# Sequence Changes in a Nanobody Modelled Against an Archaeal PPC Domain

## The target, its site and the starting binder

The target is a PPC domain-containing protein from Desulfurococcales, an order of archaea; the sequence shown may be one domain of it. PPC domains occur in both prokaryotes and plants.

Target sequence: MSAYAVKGVYPVRLERNSLVPDAIATAVLERGLRGGLVLAIGGLKHAELGVYDRGAGRYVVQTLDAAADETLEVAPMLGNYLVTSSGHVSVHLHVNLAWRRGSAAGHLVSGLVDPFLEVFLVEVGDVVREVFFHRDV

The binder is a nanobody of 118 residues, numbered sequentially along the chain shown rather than by an antibody scheme.

Starting binder sequence: QVQLVETGGGLVQAGGSLRLSCATSGFSISQFTVGWYRQAPGKERELVASILYTGYIYYADSVKGRFTISRDNAKNTISLEMNSLKPDDTAVYYCNIFYPDGGLLFNWGQGTQVTVSS

Computed backbone of the complex, before any changes:
């Protein structure tokens, strides 16, 4: 068994109308990060949650929209990032969302932030790509 | 190698129109989130318009009603039709595409300059 050190923890505030996961991938790229954990809480006004359908070879997606006076509470967003051998950032996120009348959880295909998302990126390094080699495309 | 190439920028008078195009190669753009972004000098890059994975369309408040994002899956292109242009729309415009299963971000390209004179 191998253990790997945390190389740094990077707090990132995503503003209203940030598109996720894209904004997280951009934050990773801008900071020169290579692979690690994503931890976040906050809100989304729109979320598209997927369950992968192996028979169809694609995600079956549920769409959620916050009411005008509400947010989809992110509690939590968990995931990881890596940089592929071709140099592209890959971000994989799952979320648990709650609002006054319900909750939903799943793979976050896309979402729009409102009012903000408080993100920690926990940098480990290229070992993440090495271990999660199925994502090195 | 997968690439994104933005075209269609230029100099235009206020009230004019431009159509930006983003050509992609190496994969089909159907079933992806696509978006147009812009960056003015001294400002952060901002999301202008996006077609999310389900077909949901987002526009920034500053461009709503004036800009139209579209996708042509047969031609593998993403377009931004910009009408009633204002000097505040002056920026370098970029497109990008985001994979749903792993969140892959393509590296930003050179973009295309849009300059709106008063």
């Amino acid at each position: 068994m191998s253990a790997y050190a945390v190389k740094g923890v990077y707090p990132v505030r995503l503003e209203r109308n940030s598109l996720v996961p894209d904004a997280i991938a951009t934050a990773v790229l801008e900071r020169g990060l290579r692979g690690g954990l994503v931890l976040a809480i906050g809100g989304l006004k729109h979320a598209e949650l997927g369950v992968y359908d192996r028979g169809a070879g694609r995600y079956v997606v549920q769409t959620l929209d916050a009411a005008a006076d509400e947010t989809l509470e992110v509690a939590p967003m968990l995931g990881n990032y890596l940089v592929t051998s071709s140099g592209h950032v890959s971000v994989h996120l799952h979320v648990n969302l709650a609002w006054r009348r319900g909750s939903a959880a799943g793979h976050l295909v896309s979402g729009l932030v409102d009012p903000f998302l408080e993100v920690f990126l926990v940098e480990v390094g290229d070992v993440v790509r090495e271990v999660f080699f199925h994502r090195d495309v | 190698q997968v690439q994104l190439v933005e075209t269609g920028g230029g100099l235009v008078q206020a009230g004019g129109s431009l159509r930006l195009s983003c050509a992609t190669s190496g994969f089909s753009i159907s079933q992806f989130t696509v978006g147009w972004y812009r960056q003015a000098p001294g400002k952060e890059r901002e999301l202008v318009a996006s077609i999310l994975y389900t077909g949901y369309i987002y526009y920034a408040d500053s461009v709503k009603g004036r800009f139209t994002i579209s996708r042509d899956n047969a031609k593998n292109t993403i377009s931004l039709e910009m009408n009633s242009l204002k000097p505040d729309d002056t920026a370098v415009y970029y497109c990008n595409i985001f994979y749903p299963d792993g969140g892959l971000l393509f590296n930003w390209g050179q973009g295309t300059q849009v300059t709106v004179s008063s």

Every structure and every verdict on binding given here is computed; none has been measured.

The site lies mostly on the target's strands. Leu19, Val61, Val89, Val91, Val109 and Leu112 make much of it greasy, while Glu48, His46 and His88 add polar character. A helical edge contributes Pro21, Asp22, Ala25 and Thr26, and Val137 sits in a loop. In the starting model, the binder's CDR2 lies over Leu19, Glu48, Val61 and Leu112, and its CDR3 runs beside Val89, Ser90 and Val91. Each variant below is compared with the baseline, the best-ranked design up to that point.

## p.Gly103Thr

Gly103 lies in CDR3, where its backbone hydrogen-bonds to the backbone of target Val91. The change to Thr adds a small, branched, polar side chain.

The variant scores level with the baseline, which stays as it is. Thr103 makes only slight contact with target Ser90 and Val137, and the bond to Val91 disappears. Leu105 of the binder also loses its contacts with Ala25 and Val89, while Thr33 gains a hydrogen bond to Ser110. These losses would suggest a penalty, so the contacts do not explain the even result.

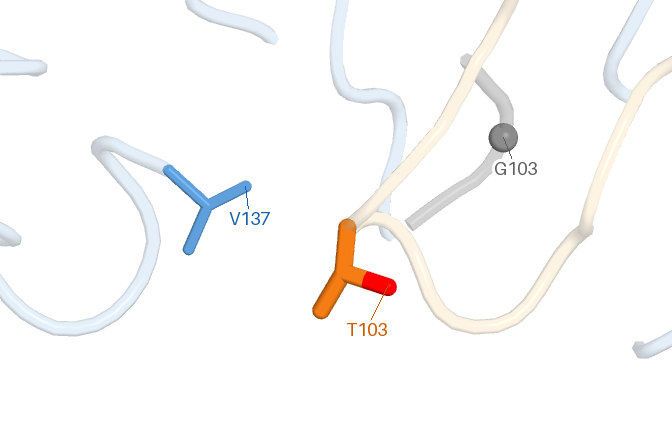
Close-up of p.Gly103Thr, with the old binder laid onto the new pose: old side chain gray, new one orange, and target residue Val137 blue. Each close-up shows one of several predicted models, with close polar atoms joined by dashes; the text counts only contacts that most of the models share.

## p.Ser50Ile

Ser50, in CDR2, has only light contact with target Leu19. Ile is larger and wholly nonpolar.

This variant is expected to be a far weaker binder, and Ser50 is retained. The model no longer settles on a reliable placement for the binder. Since Leu19 is itself greasy, a mismatch in polarity seems an unlikely cause; the added bulk is the likelier one.

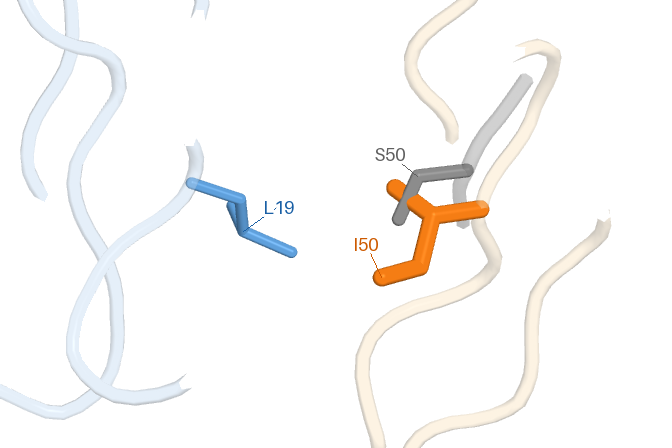
Close-up of p.Ser50Ile with target residue Leu19.

## p.Pro100Ala

Pro100, in CDR3, packs against target Val109 and forms a backbone hydrogen bond to His107. Ala removes the proline ring and leaves a single methyl group.

The change is computed to be favorable, and p.Pro100Ala enters the baseline. Yet Ala100 has only faint contact with His107 and Val109. Elsewhere, Tyr37 loses its hydrogen bond to Asp22 and Asp101 its packing on Tyr59, while Phe106 now packs against His88. The contact changes, mostly losses, do not account for the gain.

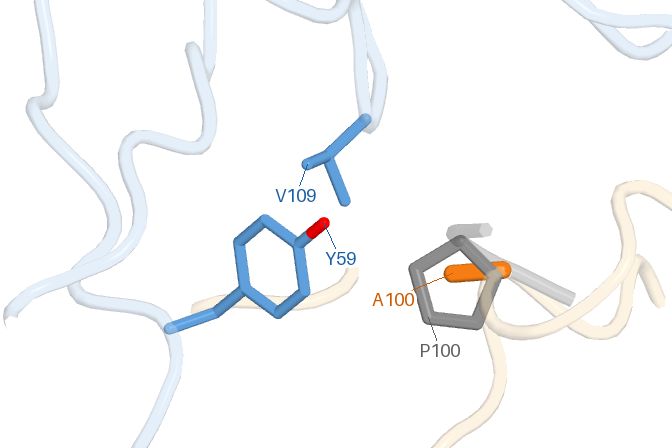
Close-up of p.Pro100Ala with target residues Tyr59 and Val109.

## p.Tyr53Phe with p.Gly103Arg

Tyr53, in CDR2, packs against target Val61 and Val109, and its backbone hydrogen-bonds to Glu48. Phe keeps the ring but drops the hydroxyl. In the same variant, Gly103, whose backbone pairs with Val91, becomes the long, positively charged Arg.

The pair is less likely to bind, by the model, and neither change is kept. Phe53 retains all the listed contacts of Tyr53. Arg103 packs on Val137, Gly102 takes over the pairing with Val91, and Leu105 loses its packing on Ala25 and Thr26. A charged side chain against greasy Val137 may be part of the cost, but the two changes are not separated here.

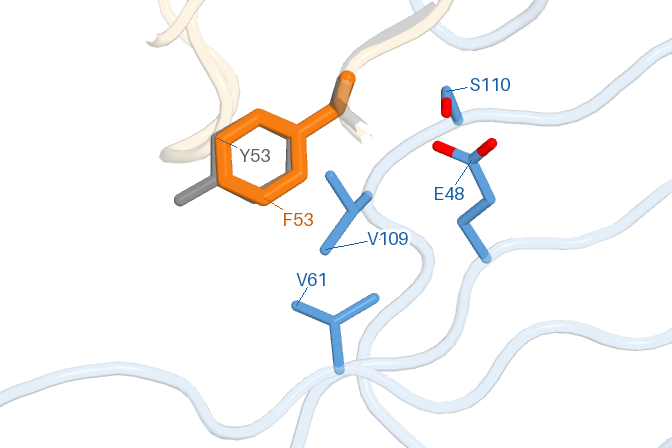
Close-up of p.Tyr53Phe with target residues Glu48, Val61, Val109 and Ser110.

## p.Tyr53Leu

Here Tyr53, with the same contacts to Glu48, Val61 and Val109, is replaced by Leu, which is nonpolar but has no aromatic ring.

The variant is expected to reduce affinity greatly, so Tyr53 remains. Leu53 only grazes Glu48 and Val109. Nearby, Thr54 loses its backbone hydrogen bond to Glu48, and Thr33 its packing on Leu19. The likely reason is that Leu cannot replace the broad aromatic surface of Tyr.

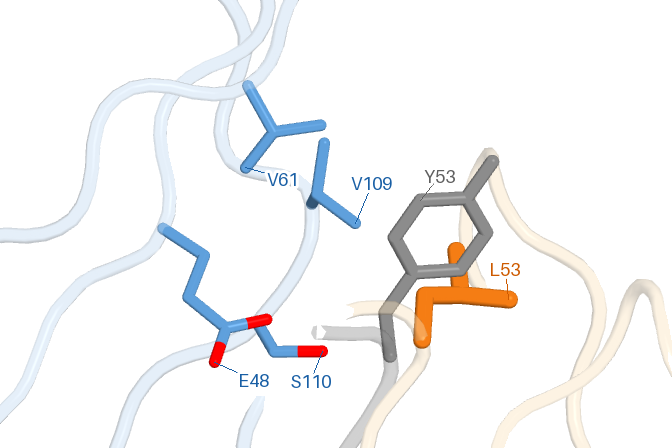
Close-up of p.Tyr53Leu with target residues Glu48, Val61, Val109 and Ser110.

## p.Leu52Ser with p.Leu105Asn

Leu52, in CDR2, packs against target Leu19, Glu48 and Ser110. Leu105, in CDR3, packs on Ala25 and Thr26 and pairs through its backbone with Val89. Both become polar, as Ser and Asn.

By the model's estimate, the pair scores far below the baseline, and both leucines stay. No dependable binding pose remains. Removing two greasy side chains from the interface probably weakens it, though the share owed to each is unknown.

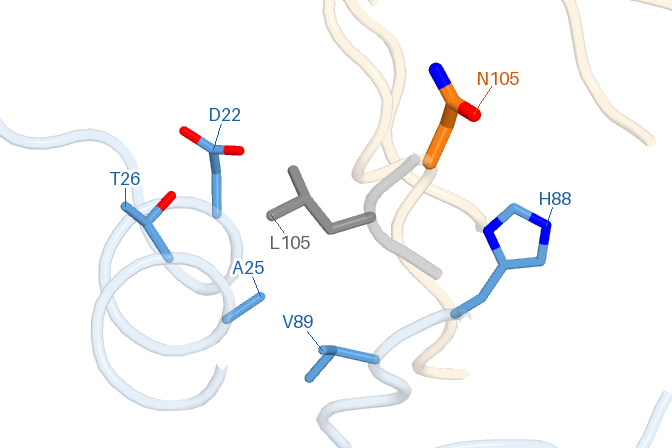
Close-up of p.Leu105Asn with target residues Asp22, Ala25, Thr26, His88 and Val89.

## p.Tyr56Arg

Tyr56, in CDR2, packs on target His46. Arg replaces its aromatic ring with a long, flexible, positively charged chain.

The change is computed to be highly unfavorable, and the baseline is unchanged. The predicted placement of the binder becomes unreliable, so no new contacts can be read from it. Loss of the aromatic surface facing His46 is a plausible cause.

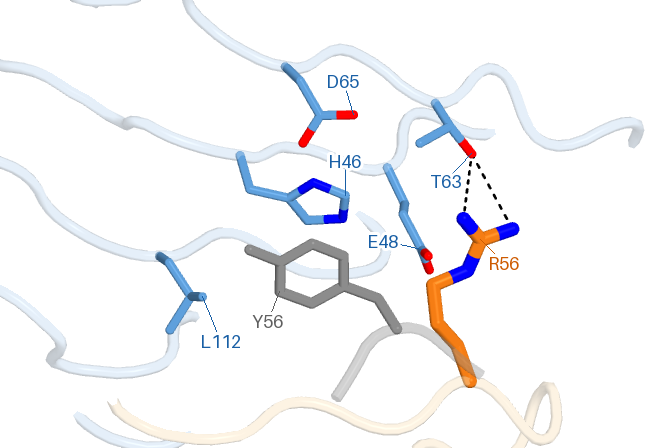
Close-up of p.Tyr56Arg with target residues His46, Glu48, Thr63, Asp65 and Leu112.

## p.Leu52Phe

Leu52 again starts from its packing on target Leu19, Glu48 and Ser110. Phe stays greasy but is larger and aromatic.

This variant is expected to be a weaker binder, and Leu52 is kept. Even so, Phe52 holds every old contact and adds His46, Gly111 and Leu112. Thr33, Tyr37 and Ala100 also gain hydrogen bonds, to Ser110, Asp22 and His107, while Phe106 loses its packing on His88. The contacts do not explain the decline; strain from the extra size is one possibility.

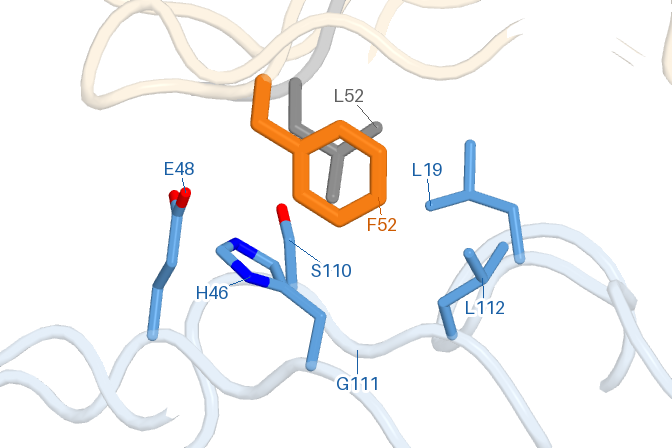
Close-up of p.Leu52Phe with target residues Leu19, His46, Glu48, Ser110, Gly111 and Leu112.

## p.Leu105Gly

Leu105 packs on target Ala25 and Thr26 while its backbone pairs with Val89. Gly removes the side chain altogether.

The variant scores below the baseline, which carries on unaltered. Gly105 keeps the backbone pairing with Val89 but loses the packing on Ala25 and Thr26. The greasy side chain therefore seems to contribute something that the backbone bond alone does not.

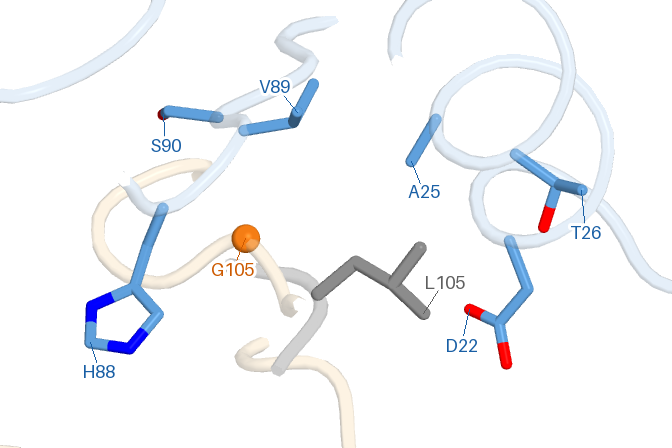
Close-up of p.Leu105Gly with target residues Asp22, Ala25, Thr26, His88, Val89 and Ser90.

## p.Thr54Lys

Thr54, in CDR2, makes both a backbone and a side-chain hydrogen bond to target Glu48, and packs on Glu48 and Val61. Lys is longer and positively charged.

Despite the opposite charge of Glu48, the variant is much less likely to bind, by the model; Thr54 stays. Lys54 preserves the backbone bond and the packing, but not the side-chain hydrogen bond. Losing that short polar contact is the likeliest visible cause.

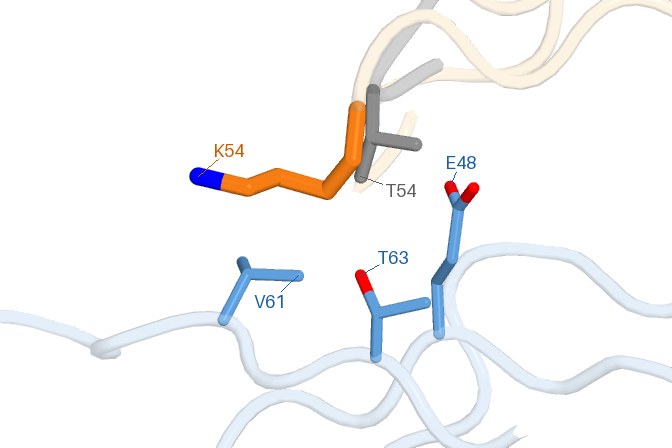
Close-up of p.Thr54Lys with target residues Glu48, Val61 and Thr63.

## p.Thr54Ile with p.Phe98Met

Thr54, bonded twice to target Glu48 as before, becomes the nonpolar Ile. Phe98, in CDR3, packs on Pro21 and Asp22 and becomes Met, which is greasy but not aromatic.

Together the changes are expected to reduce affinity sharply, and neither is carried forward. Ile54 packs on Glu48, Val61 and Thr63 but makes neither hydrogen bond. Met98 keeps both contacts of Phe98; Ala100 gains a backbone bond to His107, and Leu104 packs on His88. The lost bonds to Glu48 are the likelier cause, although p.Phe98Met is never tested alone.

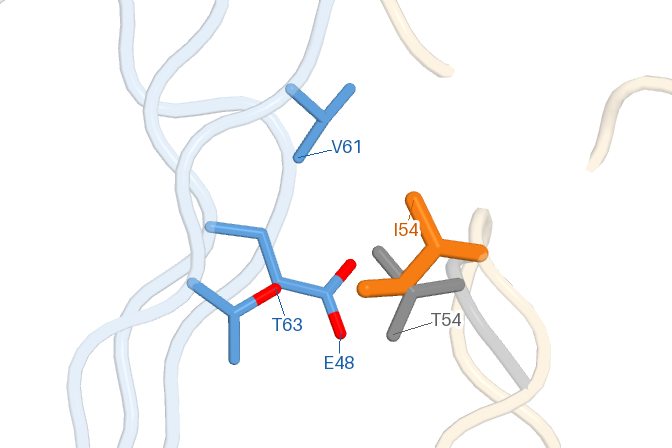
Close-up of p.Thr54Ile with target residues Glu48, Val61 and Thr63.

## p.Thr54Ser with p.Phe106Leu

Thr54, still with its two hydrogen bonds to target Glu48 and its packing on Val61, becomes Ser, which keeps the hydroxyl and loses a methyl group. Phe106, in CDR3, packs on His88 and becomes the smaller, non-aromatic Leu.

The pair is computed to be favorable, and both changes join p.Pro100Ala in the baseline. Ser54 keeps both bonds to Glu48 but gives up Val61, and Leu106 has little contact with His88. Tyr53 now packs on Tyr59, and its side chain hydrogen-bonds to that residue's backbone. The retained hydroxyl probably helps Ser54 to be tolerated, but the gain cannot be assigned to either change.

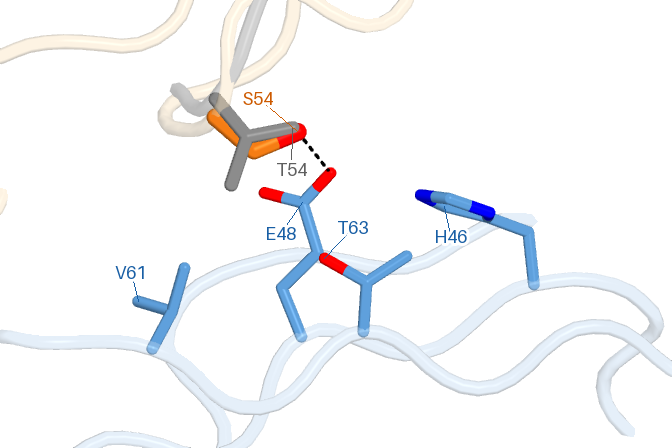
Close-up of p.Thr54Ser with target residues His46, Glu48, Val61 and Thr63.

## p.Leu104Val

Leu104, in CDR3, packs on target Ser90 and Val137. Val is also greasy, but shorter and branched.

The variant is expected to be a weaker binder, so Leu104 remains. Val104 packs on Ala25 and pairs with Val89, contacts that Leu105 gives up. Ala100, Asp101 and Gly102 gain contacts with His107, Tyr59 and Val91. The shorter side chain may suit Ser90 and Val137 less well, but the new contacts leave the size of the effect unexplained.

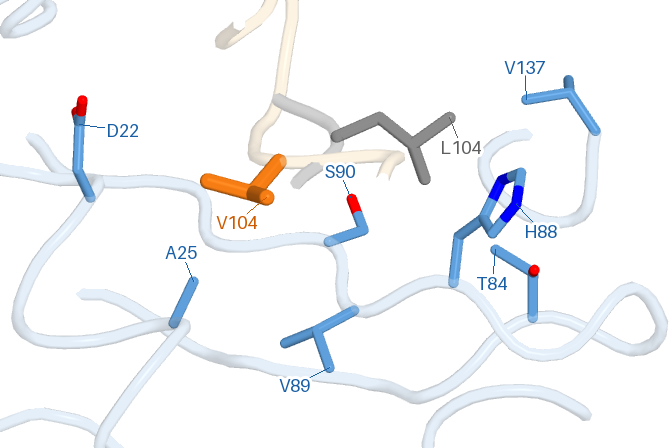
Close-up of p.Leu104Val with target residues Asp22, Ala25, Thr84, His88, Val89, Ser90 and Val137.

## p.Tyr53Leu with p.Gly103Thr

Tyr53 now packs on target Tyr59, Val61 and Val109, with a backbone bond to Glu48 and a side-chain bond to the backbone of Tyr59. It becomes Leu. Gly103, paired with Val91, becomes Thr.

The combination is computed to be unfavorable, and the baseline holds. Leu53 packs only on Val61 and Val109, without either hydrogen bond, and Thr103 loses the pairing with Val91. Leu105 also loses Ala25 and Val89, while Gln31, Tyr37 and Ala100 gain hydrogen bonds. Leu's lack of a ring and hydroxyl is a likely contributor, though the variant does not isolate it.

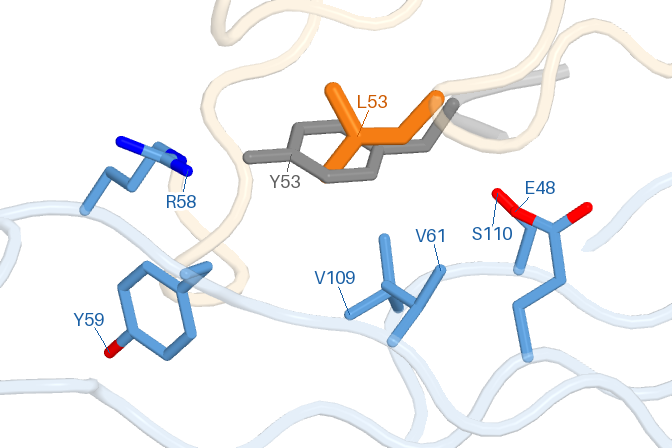
Close-up of p.Tyr53Leu with target residues Glu48, Arg58, Tyr59, Val61, Val109 and Ser110.

## p.Leu52Phe with p.Leu104Val

Leu52 packs on target Leu19, Glu48 and Ser110, and Leu104 on Ser90 and Val137. They become Phe and Val.

The pair scores below the baseline, by the model's estimate, and both leucines are retained. Phe52 again reaches His46, Gly111 and Leu112, and Val104 contacts Asp22, Ala25 and Val89. Meanwhile Tyr53 loses its backbone bond to Glu48, Ser54 its packing there, and Tyr56 its packing on Leu112. The larger Phe may disturb its CDR2 neighbors, but the changes are not separated.

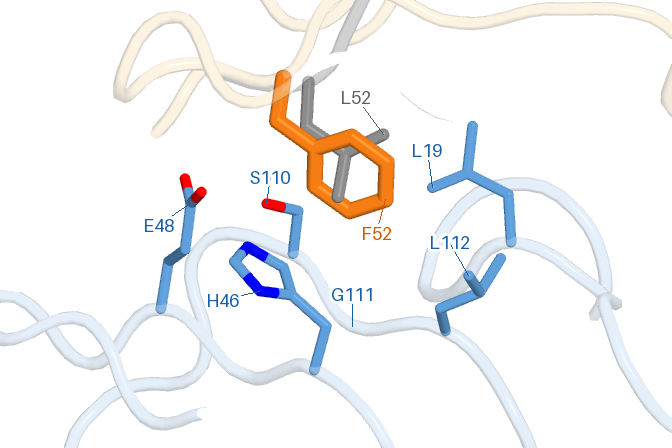
Close-up of p.Leu52Phe with target residues Leu19, His46, Glu48, Ser110, Gly111 and Leu112.

## p.Leu52Val with p.Tyr58Asp

Leu52, with its contacts to target Leu19, Glu48 and Ser110, becomes the shorter Val. Tyr58, in CDR2, packs on Asn17 and Leu112 and becomes Asp, small and negatively charged.

The pair is far less likely to bind, by the model, and is not adopted. The binder has no trustworthy placement in the prediction. Exchanging an aromatic ring for a charge beside Leu112 is a plausible cause, but the contribution of p.Leu52Val remains unknown.

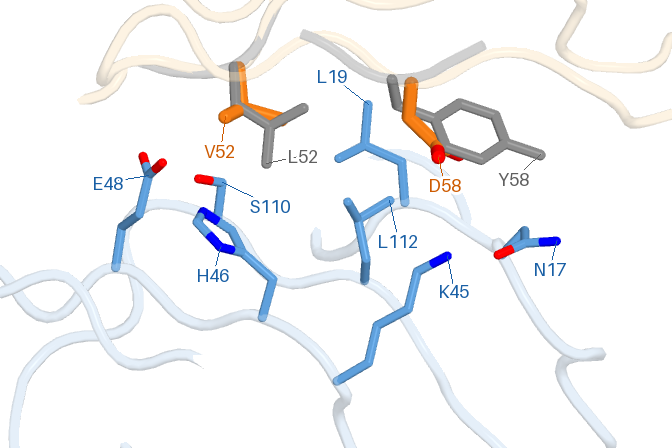
Close-up of p.Leu52Val and p.Tyr58Asp with target residues Asn17, Leu19, Lys45, His46, Glu48, Ser110 and Leu112.

## The best design

The best-ranked design carries p.Pro100Ala, p.Thr54Ser and p.Phe106Leu. It is expected to be a far stronger binder than the starting design, and its interface is predicted with confidence.

Final binder sequence: QVQLVETGGGLVQAGGSLRLSCATSGFSISQFTVGWYRQAPGKERELVASILYSGYIYYADSVKGRFTISRDNAKNTISLEMNSLKPDDTAVYYCNIFYADGGLLLNWGQGTQVTVSS

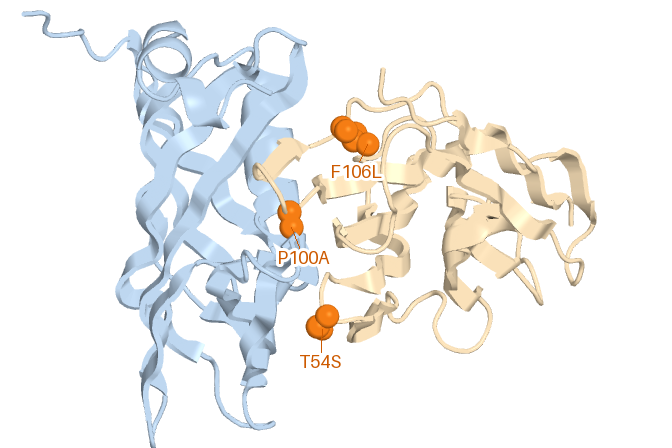
The whole final complex, with the target pale blue, the binder pale orange, and the side chains that differ from the start shown as orange spheres.

## What this target wants from a binder

The predictions favor a CDR2 that combines greasy, aromatic and small polar side chains. At position 52, Leu suits the patch formed by Leu19, Glu48 and Ser110: Phe alone is unfavorable, while Ser and Val fail only in combination with other changes. Position 53 favors Tyr over Leu; Phe remains unresolved. Position 54 favors a small side chain with a hydroxyl that can bond to Glu48, as Thr and Ser do, and Lys is best avoided. Tyr56 is preferred to Arg near His46, and Tyr58 probably to Asp near Leu112. Position 50 should not take a bulky Ile.

In CDR3, Leu105 is favored for its side chain against the target's helical edge as well as its pairing with Val89, and Leu104 is preferred to Val. Position 103 tolerates Thr in the starting design, but Arg is doubtful. Ala is favored over Pro at position 100, for reasons the contacts do not reveal. Phe98 remains a reasonable choice against Pro21 and Asp22, while the value of Leu106 is uncertain because it arrives together with Ser54.

The broader lesson is that adding contacts is not enough: Phe52 gains several and is still predicted to be worse, whereas Ala100 loses some and is predicted to be better.